Swapping side chains on a nanobody against a tetratricopeptide repeat protein

The target is a tetratricopeptide repeat protein from Alphaproteobacteria, or possibly one domain of it: MAGRKKLDLKREHRKSTRQLAVLNRDLAAKMILLASQTGDTSPLIQAVDALQKADELFSTESTPRELVEIRQALAETLHMLGKTQDDVEALEKSIESYRSAITLASLLGDDKMRNDLKKNYAKARDLLAKKSPNVSVLGAA

The starting nanobody, numbered sequentially rather than by an antibody scheme: DVQLQESGGGLVQAGGSLRLSCAASGSILDFFIVGWWRQAPGKEREFVARILSDGDILLADSVKGRFTISIDSAENTLALQMNRLKPEDTAVYYCFAFRRRAYWGQGTQVTVSS

Predicted structure:
């Protein structure tokens, strides 16, 4: 394939990948809203799945800011799911996603975002400690 | 996987200049973030500067107007030009790059004498 055609195909693939990542992000937002409106937590499971797909897609084809937003949303959704279902595994995954988002915000030099994420991370860590006192979580305690 | 190597550190008088370079084993333009952090003795690591893949540059307030960050795509290096150096700039300077995960160099010492 000619070099110009190969570059055009690569650009089209990146555009398609980004469009799919955005679709999954938007689906997750809709599922989170649905859970809030109905009080039913089952849509949060679908939101987590969509956010995980968006994370995979954004991590190869996106700007770092979008990836921070996805990992923040994933952490918040897993926090909500863990809280409402007494799900220790979801809280552990929430903490991991917060740590990843905090690291990325730090590399971006966004102190406000990093500090805001740390506050929410602390809430999730404290909840995990309350529900599972035998599990030690690294970080402030 | 990706290896980063800093060079250009050393001892310099206050008011002087140094230029740090960071060589990457892969293409530096493939990363979403490239940048510099520093760590002074007994202190936490401090953000210095970074460039995003879209060319957006951010410098820490403490170095604005004195430091310049750039990419030399021909040499495949990230550079930090440090002018009007102060004793408080004394630190080990680390290059970092991010794509999927962060990569760090070993660091290069910068010492600014009064």
């Amino acid at each position: 394939m000619a070099g110009r055609k190969k570059l055009d195909l690569k650009r089209e693939h990146r555009k398609s990948t980004r469009q799919l990542a955005v679709l999954n992000r938007d689906l997750a937002a809709k599922m989170i809203l649905l859970a809030s409106q109905t009080g039913d937590t089952s849509p949060l499971i679908q939101a987590v799945d969509a956010l995980q797909k968006a994370d995979e897609l954004f991590s190869t084809e996106s700007t770092p800011r979008e990836l921070v937003e996805i990992r923040q949303a994933l952490a918040e959704t897993l926090h909500m799911l863990g809280k409402t279902q007494d799900d220790v595994e979801a809280l552990e995954k929430s903490i991991e996603s917060y740590r990843s988002a905090i690291t990325l915000a730090s590399l971006l030099g966004d102190d406000k975002m990093r500090n805001d994420l740390k506050k929410n991370y602390a809430k999730a860590r404290d909840l995990l400690a309350k529900k599972s006192p035998n599990v030690s979580v690294l970080g402030a305690a | 996987d990706v290896q980063l190597q800093e060079s250009g550190g050393g001892l310099v008088q206050a008011g002087g200049s140094l230029r740090l370079s960071c060589a990457a084993s892969g293409s530096i333009l493939d990363f979403f973030i490239v940048g510099w952090w520093r760590q002074a003795p007994g202190k936490e690591r401090e953000f210095v500067a970074r460039i995003l893949s879209d060319g957006d540059i951010l410098l820490a307030d403490s170095v604005k107007g004195r430091f310049t960050i750039s990419i030399d795509s021909a040499e495949n290096t990230l550079a930090l030009q440090m002018n009007r150096l102060k004793p408080e700039d004394t630190a080990v300077y680390y290059c970092f790059a991010f794509r999927r995960r962060a990569y760090w160099g070993q660091g290069t010492q910068v010492t600014v004498s009064s």

None of these binders has been made or tested, so every structure and every effect on binding is a prediction.

The first trial swaps the binder's isoleucine 33 to tryptophan in CDR1 and leucine 58 to valine in CDR2. The variant is predicted to bind far worse than its parent, the best design so far. Ile33 rests against the target's Pro64, Leu107 and Leu108, and Leu58 against Gly109, but after the swaps the nanobody cannot be placed reliably. Tryptophan may be too large for that hydrophobic spot, though either swap could be responsible.

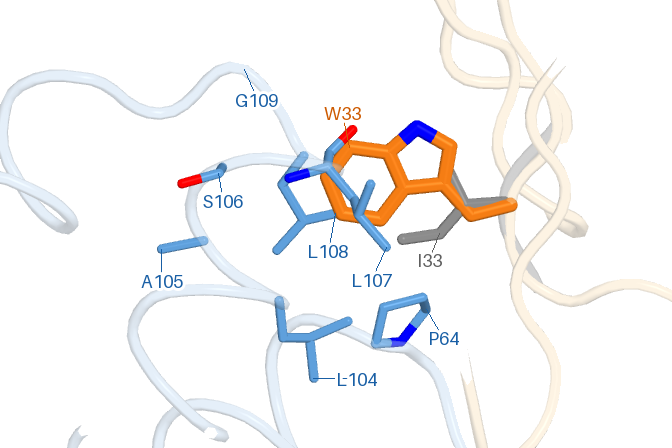
Isoleucine 33 to tryptophan, laid onto the parent's pose near target Pro64, Leu107 and Leu108, with the old side chain gray, the new one orange and target residues blue. Only one of the repeated predictions is pictured each time, with dashes for its possible hydrogen bonds; only those that persist from model to model count as bonds in the text.

Trial 2 changes phenylalanine 32 to glutamine and isoleucine 33 to tyrosine, for a large predicted loss. In the parent, Phe32 lies against the target's Ser59, Thr60 and Pro64, while the variant has no dependable binding position. Making both CDR1 residues more polar, and one bulkier, plausibly spoils the fit around Pro64.

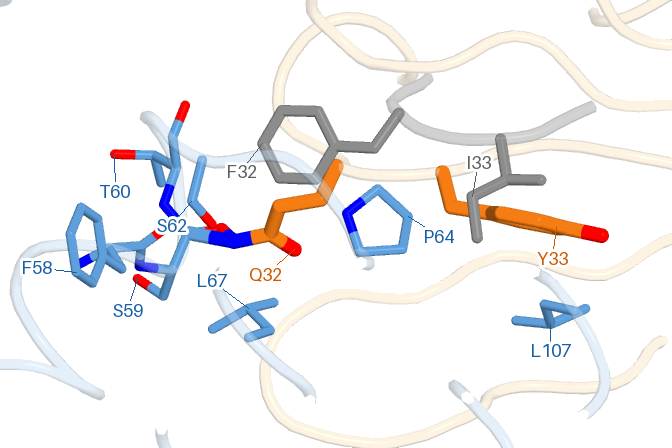
Phenylalanine 32 to glutamine and isoleucine 33 to tyrosine, with target Ser59, Thr60, Pro64 and Leu107.

Trial 3 combines phenylalanine 32 to asparagine with three CDR3 swaps: phenylalanine 96 to tryptophan, phenylalanine 98 to valine and arginine 100 to asparagine. It ranks far worse. The parent's Phe96 and Phe98 both meet the target's Leu107, Phe98 also reaches Leu67 and Leu104, and Arg100 only grazes the surface. The variant's placement is uncertain, perhaps because so much aromatic contact is altered at once.

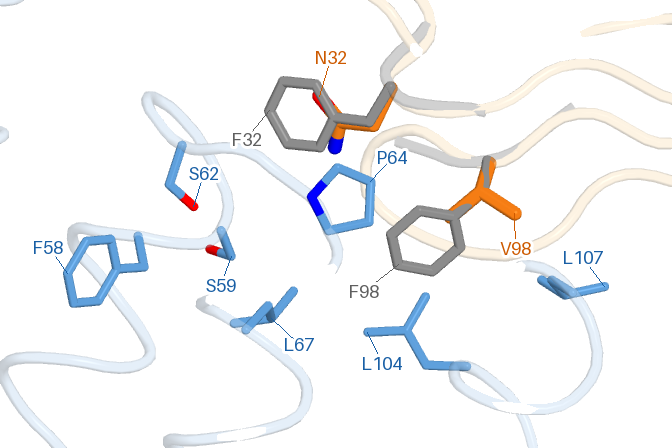
Phenylalanine 32 to asparagine and phenylalanine 98 to valine, laid onto the parent's pose near target Pro64, Leu67, Leu104 and Leu107.

In trial 4, leucine 58 to threonine is predicted to be neutral. Leucine's contact with the target's Gly109 gives way to a light touch on Leu108 and Gly109, suggesting that this position does not need a large hydrophobic side chain. The parent stays.

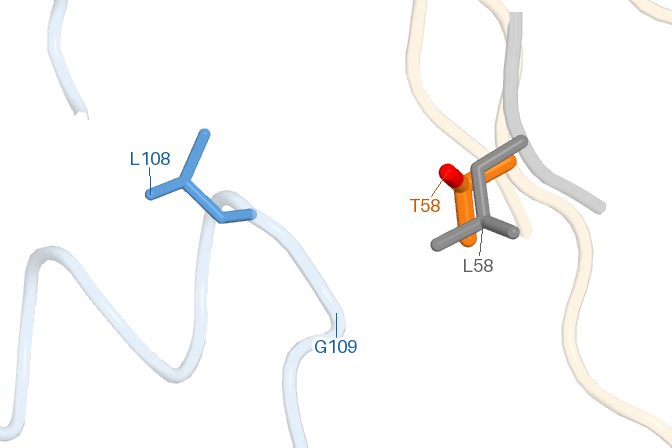
Leucine 58 to threonine, beside target Leu108 and Gly109.

Trial 5 swaps phenylalanine 32 to threonine, isoleucine 33 to valine, leucine 52 to isoleucine and phenylalanine 96 to isoleucine. Together they are predicted to be deleterious. The original residues cover the target's Pro64, Leu107 and Leu108, with Leu52 of CDR2 against Leu108, and the variant yields no trustworthy complex. Three of the replacements are smaller, so they may leave that patch poorly covered.

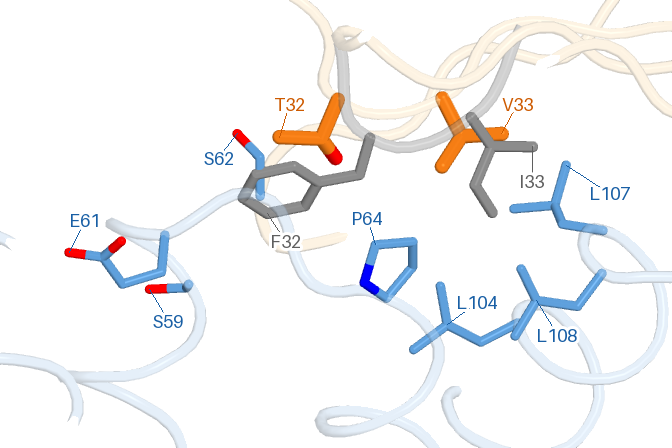
Phenylalanine 32 to threonine and isoleucine 33 to valine, with target Ser59, Pro64, Leu107 and Leu108.

Trial 6 makes a single swap, phenylalanine 96 to tyrosine, and is predicted to bind better. The ring stays against the target's Leu107, and the added hydroxyl allows a hydrogen bond to that residue's backbone. Carbonyls near the end of a helix often lack partners within it, which may explain the benefit. Although the binder's Phe32 loses its close contact with Ser59 and Thr60, this design becomes the parent.

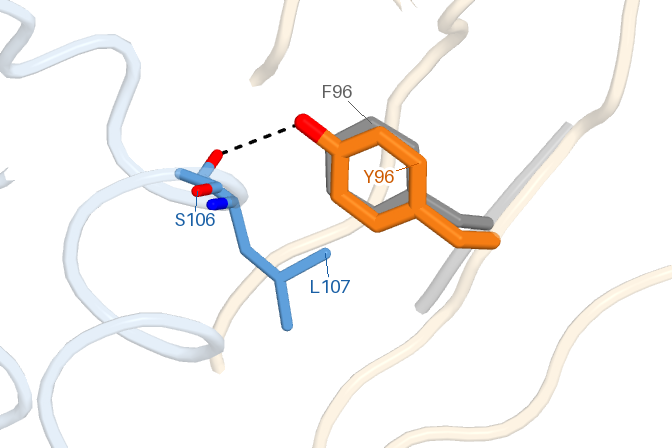
Phenylalanine 96 to tyrosine, beside target Ser106 and Leu107.

Trial 7 changes phenylalanine 32 to alanine, isoleucine 33 to leucine, arginine 50 to asparagine and arginine 100 to lysine. The predicted loss is large. Ala32 trades the target's Glu61 and Ser62 for Pro64, while Leu33 keeps Leu107 and Leu108 but lets go of Pro64. In CDR2, Arg50 lies against Leu108 and hydrogen bonds to its backbone, close to the like charge of the target's Arg65. Asn50 removes that charge and bonds to the backbone of Leu107 and Leu108. Lys100 settles against Ser59 and Thr60, with a backbone hydrogen bond to Arg71. Much of this looks favorable, so the contacts do not explain the result.

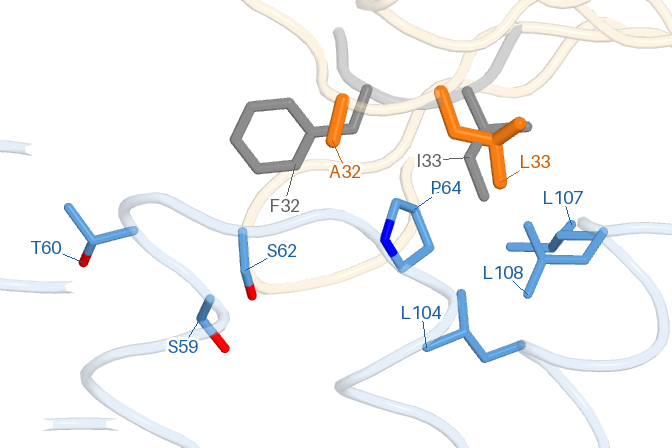
Isoleucine 33 to leucine and phenylalanine 32 to alanine, with target Pro64, Leu107 and Leu108.

Trial 8 swaps tyrosine 96 to valine, which is predicted to destabilize the complex severely. The parent's ring contact and hydrogen bond with the target's Leu107 give way to a model with no reliable placement. Valine is short and has no hydroxyl, so it probably can supply neither.

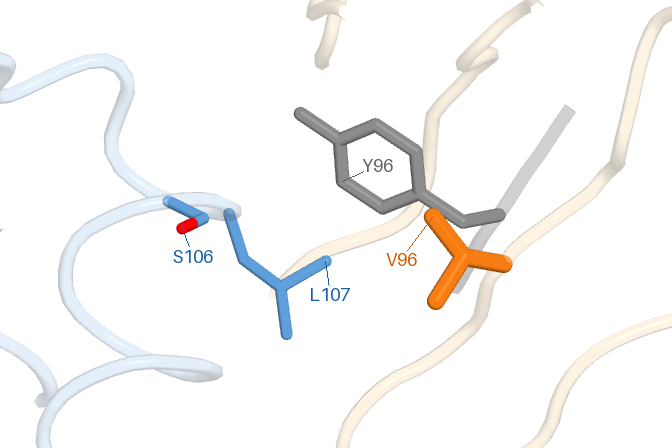
Tyrosine 96 to valine, beside target Ser106 and Leu107.

Trial 9 pairs leucine 58 to lysine with phenylalanine 98 to tyrosine, for a predicted gain. Lys58 stays against the target's Gly109 and adds a hydrogen bond to its backbone. Tyr98 keeps Leu104 and Leu107 but gives up Leu67. The new bond is a possible reason, although neither swap is tested alone. Both pass into the new parent.

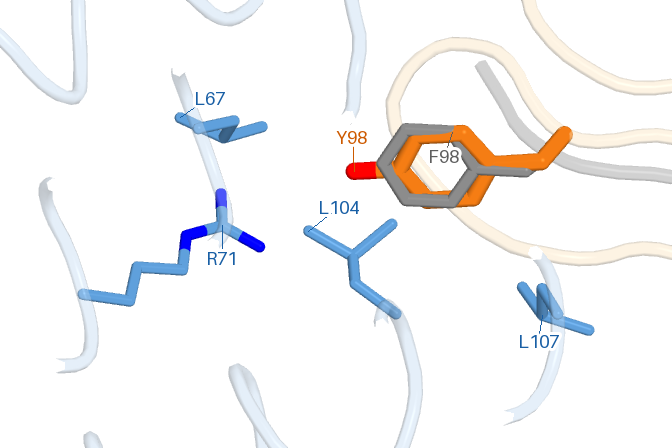
Phenylalanine 98 to tyrosine, with target Leu67, Arg71, Leu104 and Leu107.

In trial 10, arginine 50 to valine ranks far worse. Arg50 lies against the target's Leu108 and hydrogen bonds to its backbone, whereas the valine variant finds no convincing position. A valine side chain cannot make that bond, and this particular parent may depend on it.

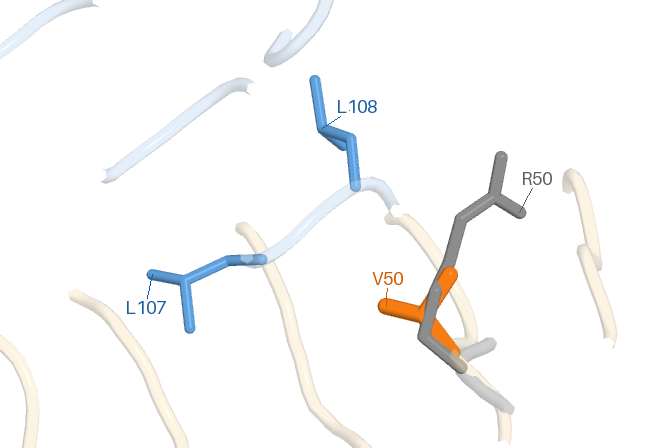
Arginine 50 to valine, near target Leu107 and Leu108.

Trial 11 swaps phenylalanine 32 to leucine, leucine 52 to threonine, serine 53 to asparagine and alanine 102 to valine. The set is predicted to be beneficial. Leu32, like the phenylalanine in the parent, only brushes the target. In CDR2, Thr52 meets Pro64 where leucine met Leu108, and Asn53 hydrogen bonds to the backbone of Ser62 where serine had no steady contact. In CDR3, Val102 turns alanine's faint touch on Leu107 into a close contact.

Unchanged binder residues respond too. Asp54 comes against the target's Thr63, Tyr98 hydrogen bonds to Arg71 and Arg100 to Ser59, while Lys58 loses its bond to Gly109. The gain may come from engaging the loop around Ser62 and enclosing Leu107 more fully, but no single swap can claim it. All four are carried forward.

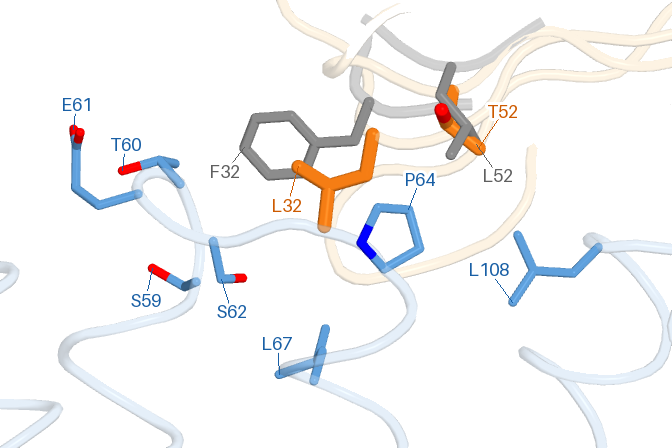
Phenylalanine 32 to leucine and leucine 52 to threonine, with target Ser59, Ser62, Pro64, Leu67 and Leu108.

Trial 12 changes leucine 32 to tyrosine and tyrosine 96 to phenylalanine, and is predicted to bind worse. Tyr32 makes more contact than leucine, lying against the target's Ser59, Thr60, Pro64 and Leu67 and hydrogen bonding to the backbone of Ser59 and Thr60. Phe96 still meets Leu107 but cannot bond to its backbone. Read alongside trial 6, this suggests that the hydroxyl at 96 matters more than the additions at 32.

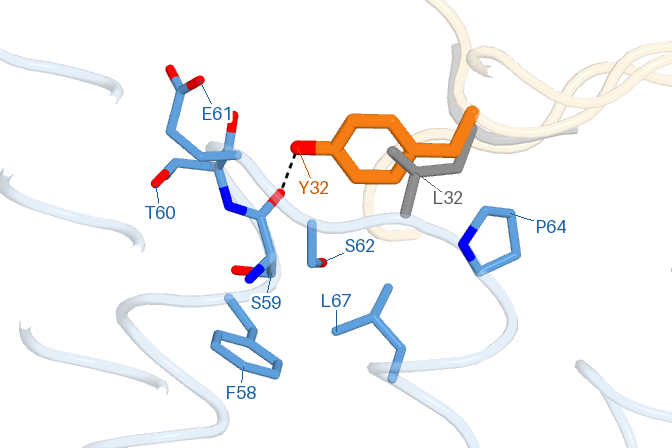
Leucine 32 to tyrosine, with target Ser59, Thr60, Pro64 and Leu67.

Trial 13 swaps tyrosine 96 to tryptophan and valine 102 to alanine, giving a large predicted loss. Trp96 touches the target's Leu107 without the hydrogen bond, Ala102 hardly reaches it, and the binder's Ile33 loses contact with it as well. The likely cause is a looser hold on this leucine from several sides.

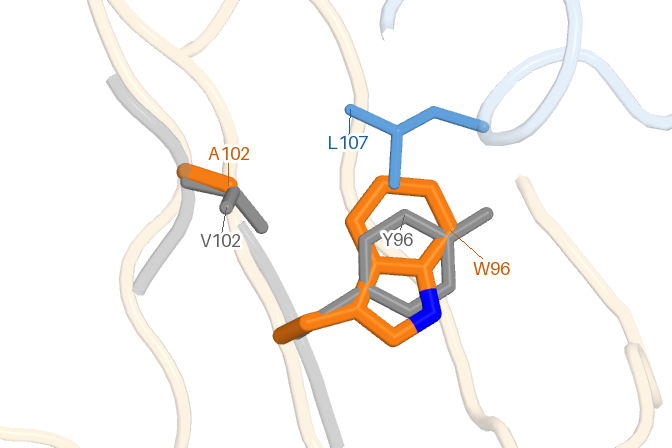
Tyrosine 96 to tryptophan and valine 102 to alanine, around target Leu107.

Trial 14 tries arginine 50 to valine on the current parent, and the swap is predicted to be neutral. Val50 stays against the target's Leu108 but lacks the backbone hydrogen bond. The like-charge pairing with the target's Arg65 also disappears, and the binder's Asp56 forms a salt bridge with that arginine. These effects may cancel, and the contacts gained in trial 11 may steady a complex that could not tolerate this swap in trial 10. The parent keeps Arg50.

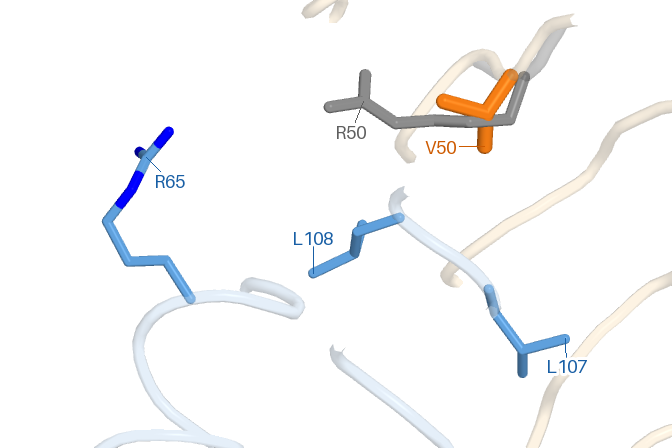
Arginine 50 to valine, with target Arg65, Leu107 and Leu108.

Trial 15 combines aspartate 54 to tyrosine, tyrosine 96 to phenylalanine, arginine 99 to methionine and valine 102 to tryptophan. It ranks far worse. In the parent, Asp54 meets the target's Thr63, Arg99 of CDR3 skims Thr60, and Tyr96 and Val102 hold Leu107. The variant cannot be positioned with any certainty. The missing hydroxyl and the added bulk at 54 and 102 are all possible causes.

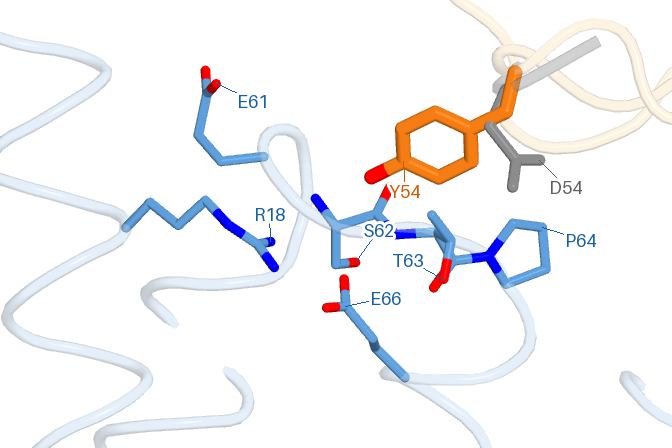
Aspartate 54 to tyrosine, laid onto the parent's pose near target Ser62, Thr63 and Pro64.

The best design is the one from trial 11, which carries Leu32, Thr52, Asn53, Lys58, Tyr96, Tyr98 and Val102. It is predicted to bind far better than the start, with a confidently modelled interface.

Its sequence is: DVQLQESGGGLVQAGGSLRLSCAASGSILDFLIVGWWRQAPGKEREFVARITNDGDIKLADSVKGRFTISIDSAENTLALQMNRLKPEDTAVYYCYAYRRRVYWGQGTQVTVSS

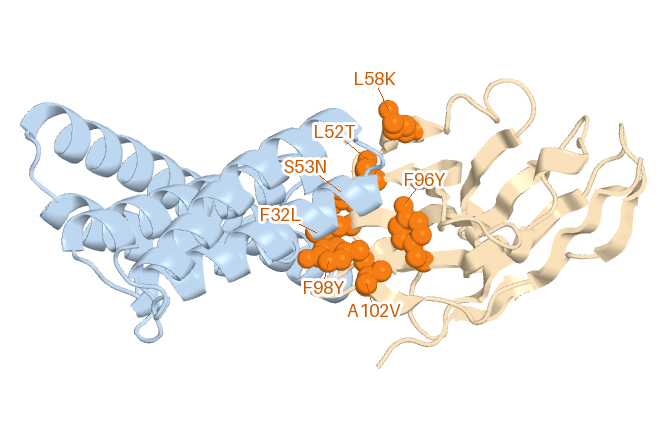
The whole final complex, with the target pale blue, the binder pale orange and the side chains that differ from the start as orange spheres.

The predictions favor a binder that surrounds the target's Leu107 and covers nearby Pro64, Leu104 and Leu108. The clearest preference is tyrosine at binder position 96, offering a ring for the leucine and a hydroxyl for its backbone. Ile33 and Val102 supply compact hydrophobic contact, and Tyr98 adds a ring that also hydrogen bonds to the target's Arg71. Around this core, the favored design sets Thr52 against Pro64 and Asp54 against Thr63, with polar side chains at 53 and 100 bonding to Ser62 and Ser59. Most of these choices are supported only in combination.

Binder position 58 accepts leucine, threonine or lysine, and position 32 needs little contact in the best design. Arginine at 50 is the safer choice, since valine is tolerated in only one of two parents. The predictions argue against giving up Tyr96, especially for a small side chain, and every variant that replaces Ile33 or introduces tryptophan near Leu107 ranks worse, though always with other swaps present.